Designing a minibinder against an integration host factor-like protein

The target was an integration host factor-like helix-two turn-helix domain-containing protein, possibly a single domain of it. Its binding site combined helices and loops and was rich in arginine.

Target sequence: MSLKPLTDSERTLAREKATAARTVRAELKSRLKSGDITVGEVINGHSSEEAIGRLRVLDLLKALPGVGEKRAAGIMDAVGIASTRRVRGLGIHQRRALVEHLRHHSANSRP

Starting design, an 81-residue minibinder: MTRAERRAVYAREIAFSRRAIRRQKRLIREVRRMIRELKRTGGPNARERIRKLRAAIREAKELLPHFKDEFSWSIEEYRAA

A model of the two together, with the target as the first chain:
Amino acid sequence: MSLKPLTDSERTLAREKATAARTVRAELKSRLKSGDITVGEVINGHSSEEAIGRLRVLDLLKALPGVGEKRAAGIMDAVGIASTRRVRGLGIHQRRALVEHLRHHSANSRP
Amino acid sequence: MTRAERRAVYAREIAFSRRAIRRQKRLIREVRRMIRELKRTGGPNARERIRKLRAAIREAKELLPHFKDEFSWSIEEYRAA
Repeated sequence: MSLKPLTDSERTLAREKATAARTVRAELKSRLKSGDITVGEVINGHSSEEAIGRLRVLDLLKALPGVGEKRAAGIMDAVGIASTRRVRGLGIHQRRALVEHLRHHSANSRP
Repeated sequence: MTRAERRAVYAREIAFSRRAIRRQKRLIREVRRMIRELKRTGGPNARERIRKLRAAIREAKELLPHFKDEFSWSIEEYRAA
């Protein structure tokens, strides 16, 4: 059994897609950390953007100040969001519940 | 595109992504072995050769998360098709 090497074009395309997604996500994470954008604004306003929509909800929450792996998982469990859920996969009720939960549990914005 | 056609597309993407992950992991192991040997034996241009090999490892480590995400995404799309 052998592993086929990637072609040059396949490597180039993968690198370009990875870089583009990483750039979008880094900017998003910086804005979440500084409070320039809220989780609600991201999930309701930007979930159709590929890099953001495909982002795991867990990874989105971990970008908030003071929220690590354990706290992010706890938030998702409390709201009833599966641990592997992507931003685009959040239903309208889950979006509302997540935003409300963050407001009541010391999110950077108002209670 | 029909459901069968969509599923065939994502099945191919699953297989490709899996192979790409395995290839990157194998590359890292093989290159690390080569660096260890160069450090042990030395020789002309060993420092420059190690630098190039380390760059190859950095690239593989940058690509690996991308292929892992494509793998899991393609599985999700296959199931949803």

On the target, Leu3, Pro5 and Leu6 formed a nonpolar stretch of loop. Ala14 and Ala18 lay on a helix among Arg11, Arg15, Lys17 and Arg22, while Arg54, Arg56, Arg86 and Arg88 supplied further positive charge. Binding was never measured; all structures and outcomes here were computed predictions. Each variant was built on and compared with the current lead, initially the starting design.

1. Following the edit of Val31 to Ala in helix 1, the binder was predicted to bind about as tightly as the starting design. Val31 had no steady contact with the target, so there was probably little to lose, although the variant's binding mode was uncertain. The lead was unchanged.

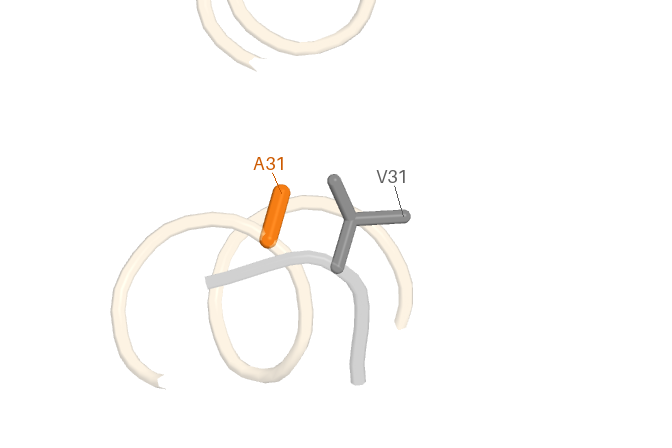
Val31 to Ala, with the old side chain gray and the new one orange; target residues, blue in the close-ups, were too distant to draw here. Only one of the repeated predictions is pictured each time, with dashes for its possible hydrogen bonds; the description keeps to bonds found in a majority of the models.

2. For the variant combining Val31 to Ala with Glu62 to Phe in helix 2, predicted affinity rose sharply. Glu62 had made no lasting contact, whereas Phe62 packed against the target's Arg15, Ala18, Thr19 and Arg22, with a backbone hydrogen bond to Arg22. Ala31 made no steady contact and had been neutral alone, so the gain probably came from the ring covering the small alanine and the nonpolar parts of its neighbours. Both edits were carried forward in the new lead.

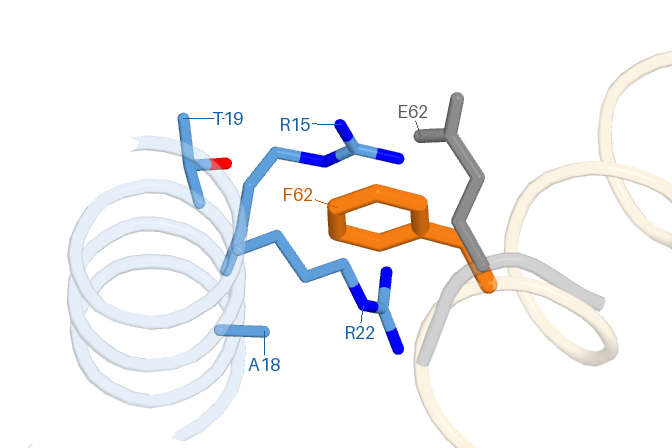
Glu62 to Phe, with target Arg15, Ala18, Thr19 and Arg22.

3. Incorporating Pro65 to Asp and His66 to Asp in helix 2 greatly reduced predicted affinity. Pro65 had only grazed target Arg22, but His66 had rested on target Ala14, Lys17 and Ala18. A short carboxylate plausibly suited those alanines poorly, though the variant could not be placed reliably and the edits were not separated.

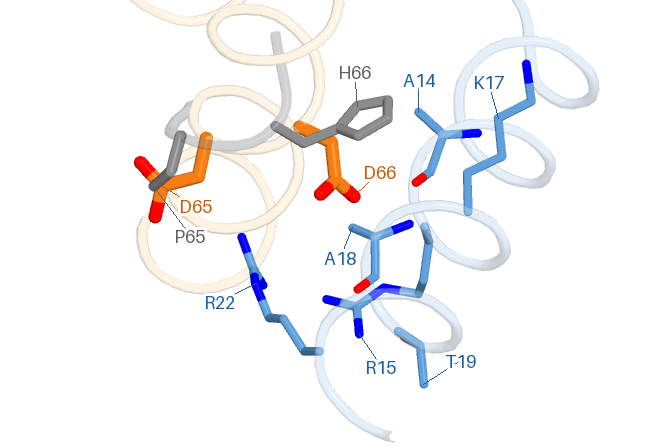
Pro65 to Asp and His66 to Asp laid onto the lead's pose, with target Ala14, Lys17, Ala18 and Arg22.

4. Following Arg19 to Lys in helix 1 and Asp69 to Leu in helix 2, the binder was expected to bind far less tightly. Arg19 had packed against target Leu3, and Asp69 had formed salt bridges with target Arg54 and Arg86. Leucine cannot pair with those charges, a possible cause, but the model gave no dependable arrangement and either edit could have contributed.

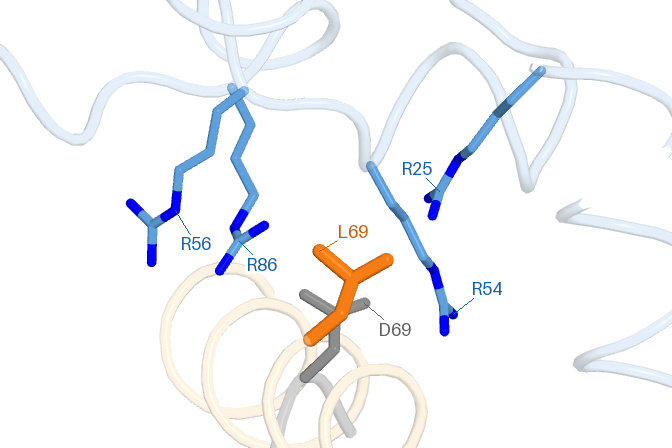
Asp69 to Leu, with target Arg25, Arg54, Arg56 and Arg86.

5. For the Asp69 to Ser variant, computed affinity fell relative to the current lead. The salt bridges to target Arg54 and Arg86 disappeared, and serine found no steady partner. The binder's Ser72 also lost its hydrogen bond to target Arg56. Polarity alone apparently could not replace a negative charge among these arginines.

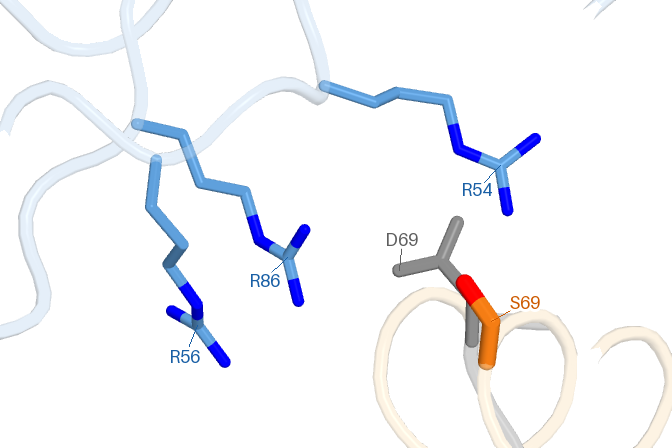
Asp69 to Ser, with target Arg54, Arg56 and Arg86.

6. Incorporating Pro65 to Ala and Ser72 to Asn in helix 2 sharply reduced modelled affinity. Ala65 gave up proline's faint contact with target Arg22. Ser72 had hydrogen-bonded to target Arg56 and Arg86, which Asn72 merely brushed, and the binder's Phe62 lost its backbone hydrogen bond. The larger amide may have fitted badly, but its effect could not be separated from that of removing proline.

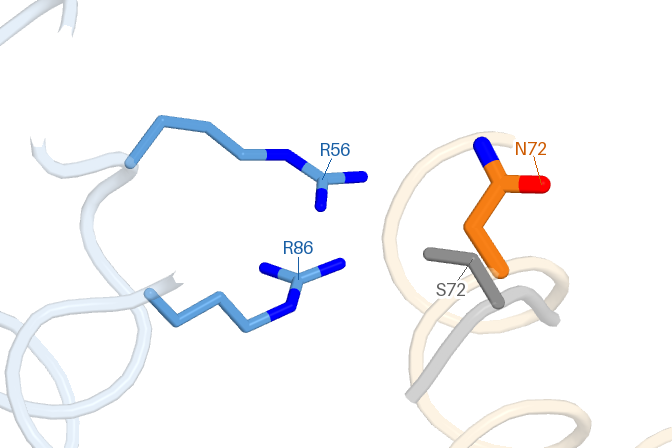
Ser72 to Asn, with target Arg56 and Arg86.

7. Following Leu63 to Val and His66 to Arg in helix 2, the binder was predicted to bind much less tightly. Leu63 had covered target Ala14 and Arg15, beside the patch under His66. Valine has less reach, and arginine would bring positive charge near target Lys17. Either might have hurt, but the variant's placement was too uncertain to tell.

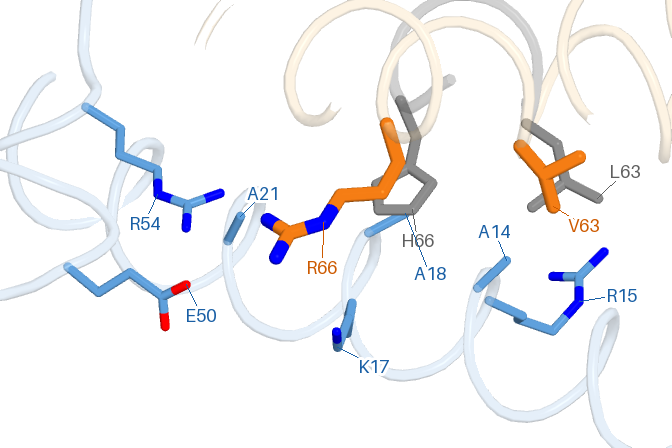
Leu63 to Val and His66 to Arg, with target Ala14, Arg15, Lys17 and Ala18.

8. For the Glu76 to Lys variant, in helix 2, predicted affinity fell steeply. Glu76 had formed salt bridges with target Arg56 and Arg86 and lain against the latter. No trustworthy complex emerged with lysine, but reversing the charge probably turned attraction into repulsion.

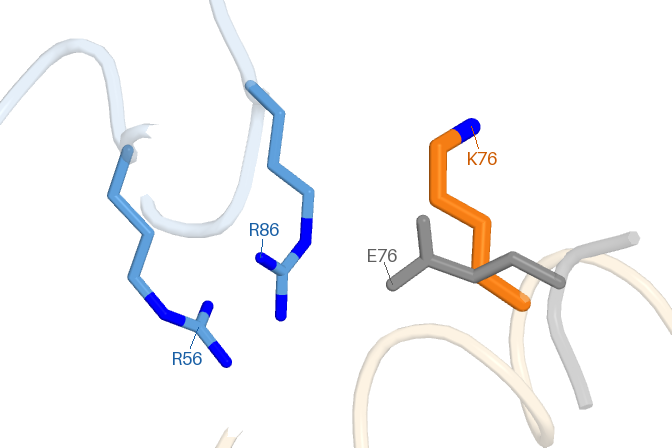
Glu76 to Lys, with target Arg56 and Arg86.

9. Incorporating Glu70 to Asp in helix 2 reduced computed affinity. The salt bridge with target Arg54 survived, yet the binder's Phe62 lost its backbone hydrogen bond to target Arg22. Reaching the same partner with a shorter side chain may have shifted the helix.

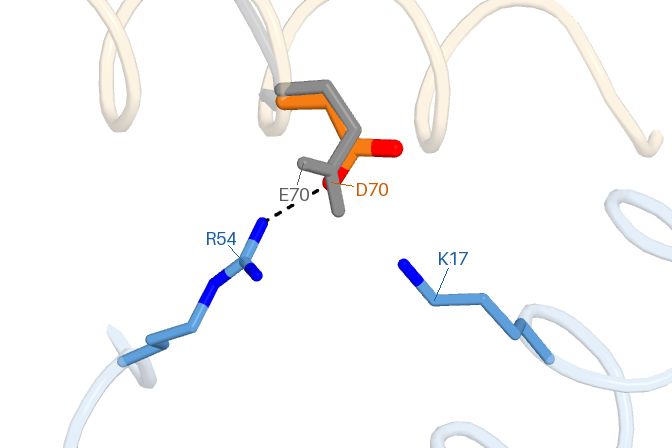
Glu70 to Asp, with target Lys17 and Arg54.

10. Following Pro65 to Tyr, the binder was expected to bind far more weakly. A glancing contact with target Arg22 gave way to an equally faint one with target Asp59. The binder's Phe62 lost its backbone hydrogen bond, and His66 came off target Ala14. Since proline itself touched so little, it may have mattered by shaping the helix and positioning its neighbours.

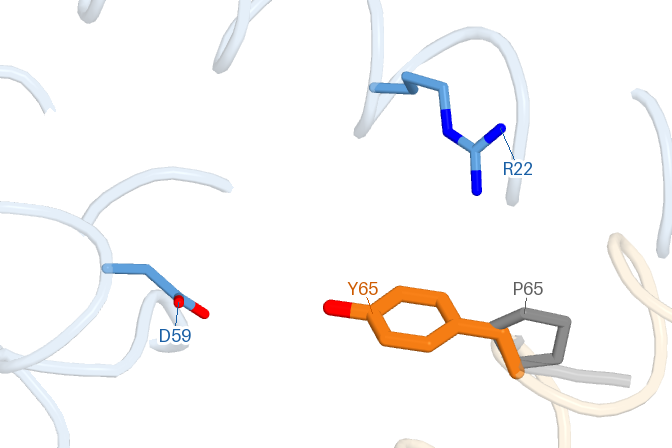
Pro65 to Tyr, with target Arg22 and Asp59.

11. For the Arg23 to Gly variant, in helix 1, predicted affinity rose. Arg23 had packed against target Pro5, which glycine scarcely reached, but the binder's Leu27 now settled on Pro5 and its Met34 on target Leu3. Removing a bulky, charged side chain seemingly let these nonpolar surfaces meet. This variant became the current lead.

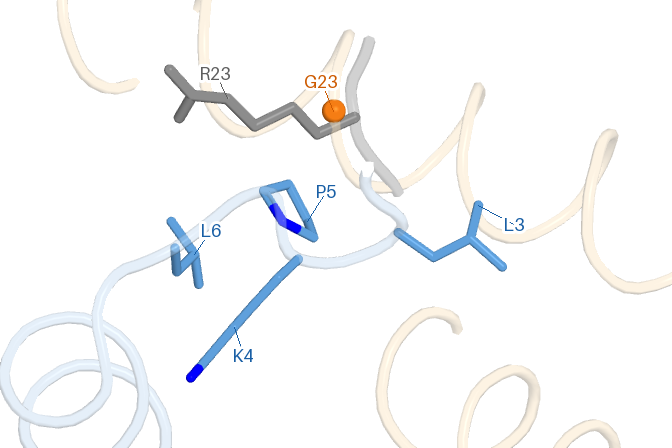
Arg23 to Gly, with target Leu3, Lys4, Pro5 and Leu6.

12. Incorporating Gln24 to Val in helix 1 and Phe67 to Ile in helix 2 greatly reduced modelled affinity. Position 24 only skimmed the target loop before and after. Phe67 had packed against target Leu6 and Ala14, whereas Ile67 just grazed Leu6. The binder also lost Met34's packing, Phe62's backbone hydrogen bond and His66's contact with Ala14, although Asp69 gained a salt bridge to target Arg56. Losing the ring was a plausible cause, but was not tested alone.

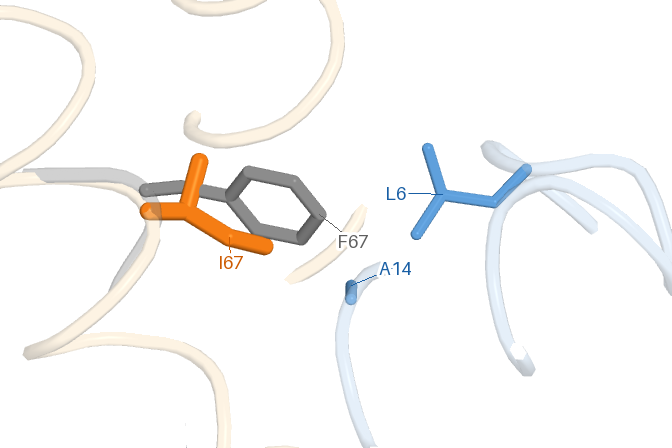
Phe67 to Ile, with target Leu6 and Ala14.

13. Following Phe62 to Tyr, the binder was predicted to bind about as tightly as the current lead. Tyrosine preserved the packing and backbone hydrogen bond with target Arg22, and exchanged packing against target Arg15, Ala18 and Thr19 for a hydrogen bond to Thr19. The trade appeared even, and the lead kept phenylalanine.

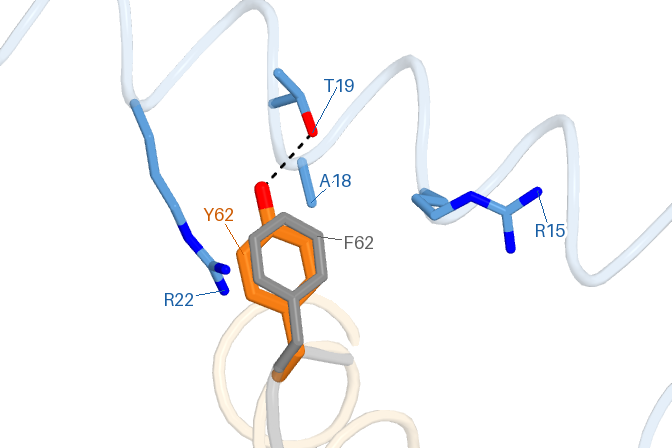
Phe62 to Tyr, with target Arg15, Ala18, Thr19 and Arg22.

14. For the variant with Glu59 to Asp and His66 to Phe in helix 2, computed affinity stayed roughly level. The binder's Asp59 kept the salt bridge to target Arg15, lost the packing there and added a bridge to target Arg11. Phe66 covered target Ala14, Lys17 and Ala18 as histidine had, suggesting that either flat ring could serve. Neither edit was carried forward.

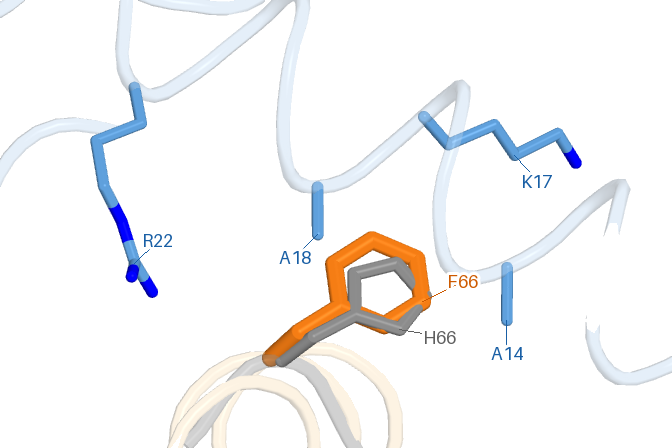
His66 to Phe, with target Ala14, Lys17, Ala18 and Arg22.

15. Incorporating His66 to Glu reduced predicted affinity. Glutamate still lay against target Ala18 but no longer covered Ala14 or Lys17. Elsewhere, the binder's Leu27 reached target Leu3 and its Glu70 formed a salt bridge with Lys17. These gains apparently did not make up for replacing a ring with a carboxylate over the alanines.

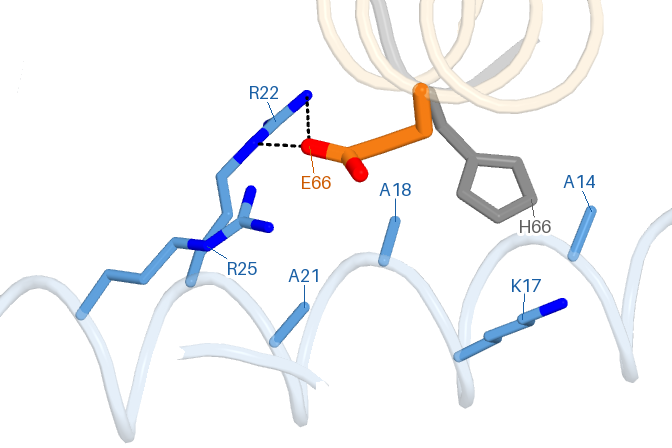
His66 to Glu, with target Ala14, Lys17, Ala18, Ala21, Arg22 and Arg25.

16. Following Trp73 to Gln in helix 2, the binder was expected to bind far less tightly. Tryptophan had lain against target Arg54, Arg86 and Arg88; glutamine packed only against Arg54 and hydrogen-bonded to Arg86. The binder's Asp69 gained a salt bridge to target Arg25, but Glu70 lost its bridge, Ser72 its bond to target Arg56 and Phe62 its backbone hydrogen bond. The broad indole probably helped hold the arginines and the surrounding interface in place.

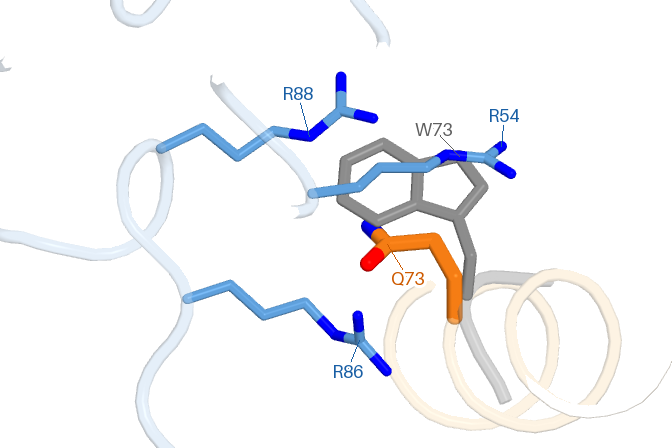
Trp73 to Gln, with target Arg54, Arg86 and Arg88.

The best design overall was variant 11, carrying Arg23 to Gly, Val31 to Ala and Glu62 to Phe. It was predicted to bind far more tightly than the starting design, and its interface was modelled with confidence.

Final sequence: MTRAERRAVYAREIAFSRRAIRGQKRLIREARRMIRELKRTGGPNARERIRKLRAAIREAKFLLPHFKDEFSWSIEEYRAA

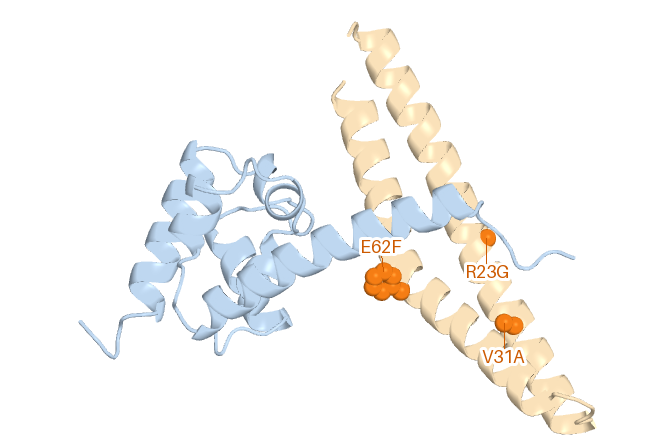
The final complex, with the target pale blue, the binder pale orange and the side chains that differ from the start as orange spheres.

The predictions favored a binder whose helix 2 combined acids with rings. Against the target's arginine cluster, they preferred Asp69, Glu70 and Glu76 for salt bridges, a small Ser72 for hydrogen bonds and a broad Trp73 for packing. Along the target's alanine-bearing helix, they favored Phe or Tyr at binder position 62 and His, or possibly Phe, at 66. An acid at 59, Leu63 and Phe67 also lined this face, though none was tested alone. In helix 1, the preferred design had glycine at 23, with nonpolar Phe16, Leu27 and Met34 against the target loop. The predictions argued against removing or reversing charges facing the arginines, shortening Glu70, replacing Pro65, or trading the rings at 66 and 73 for flexible polar side chains.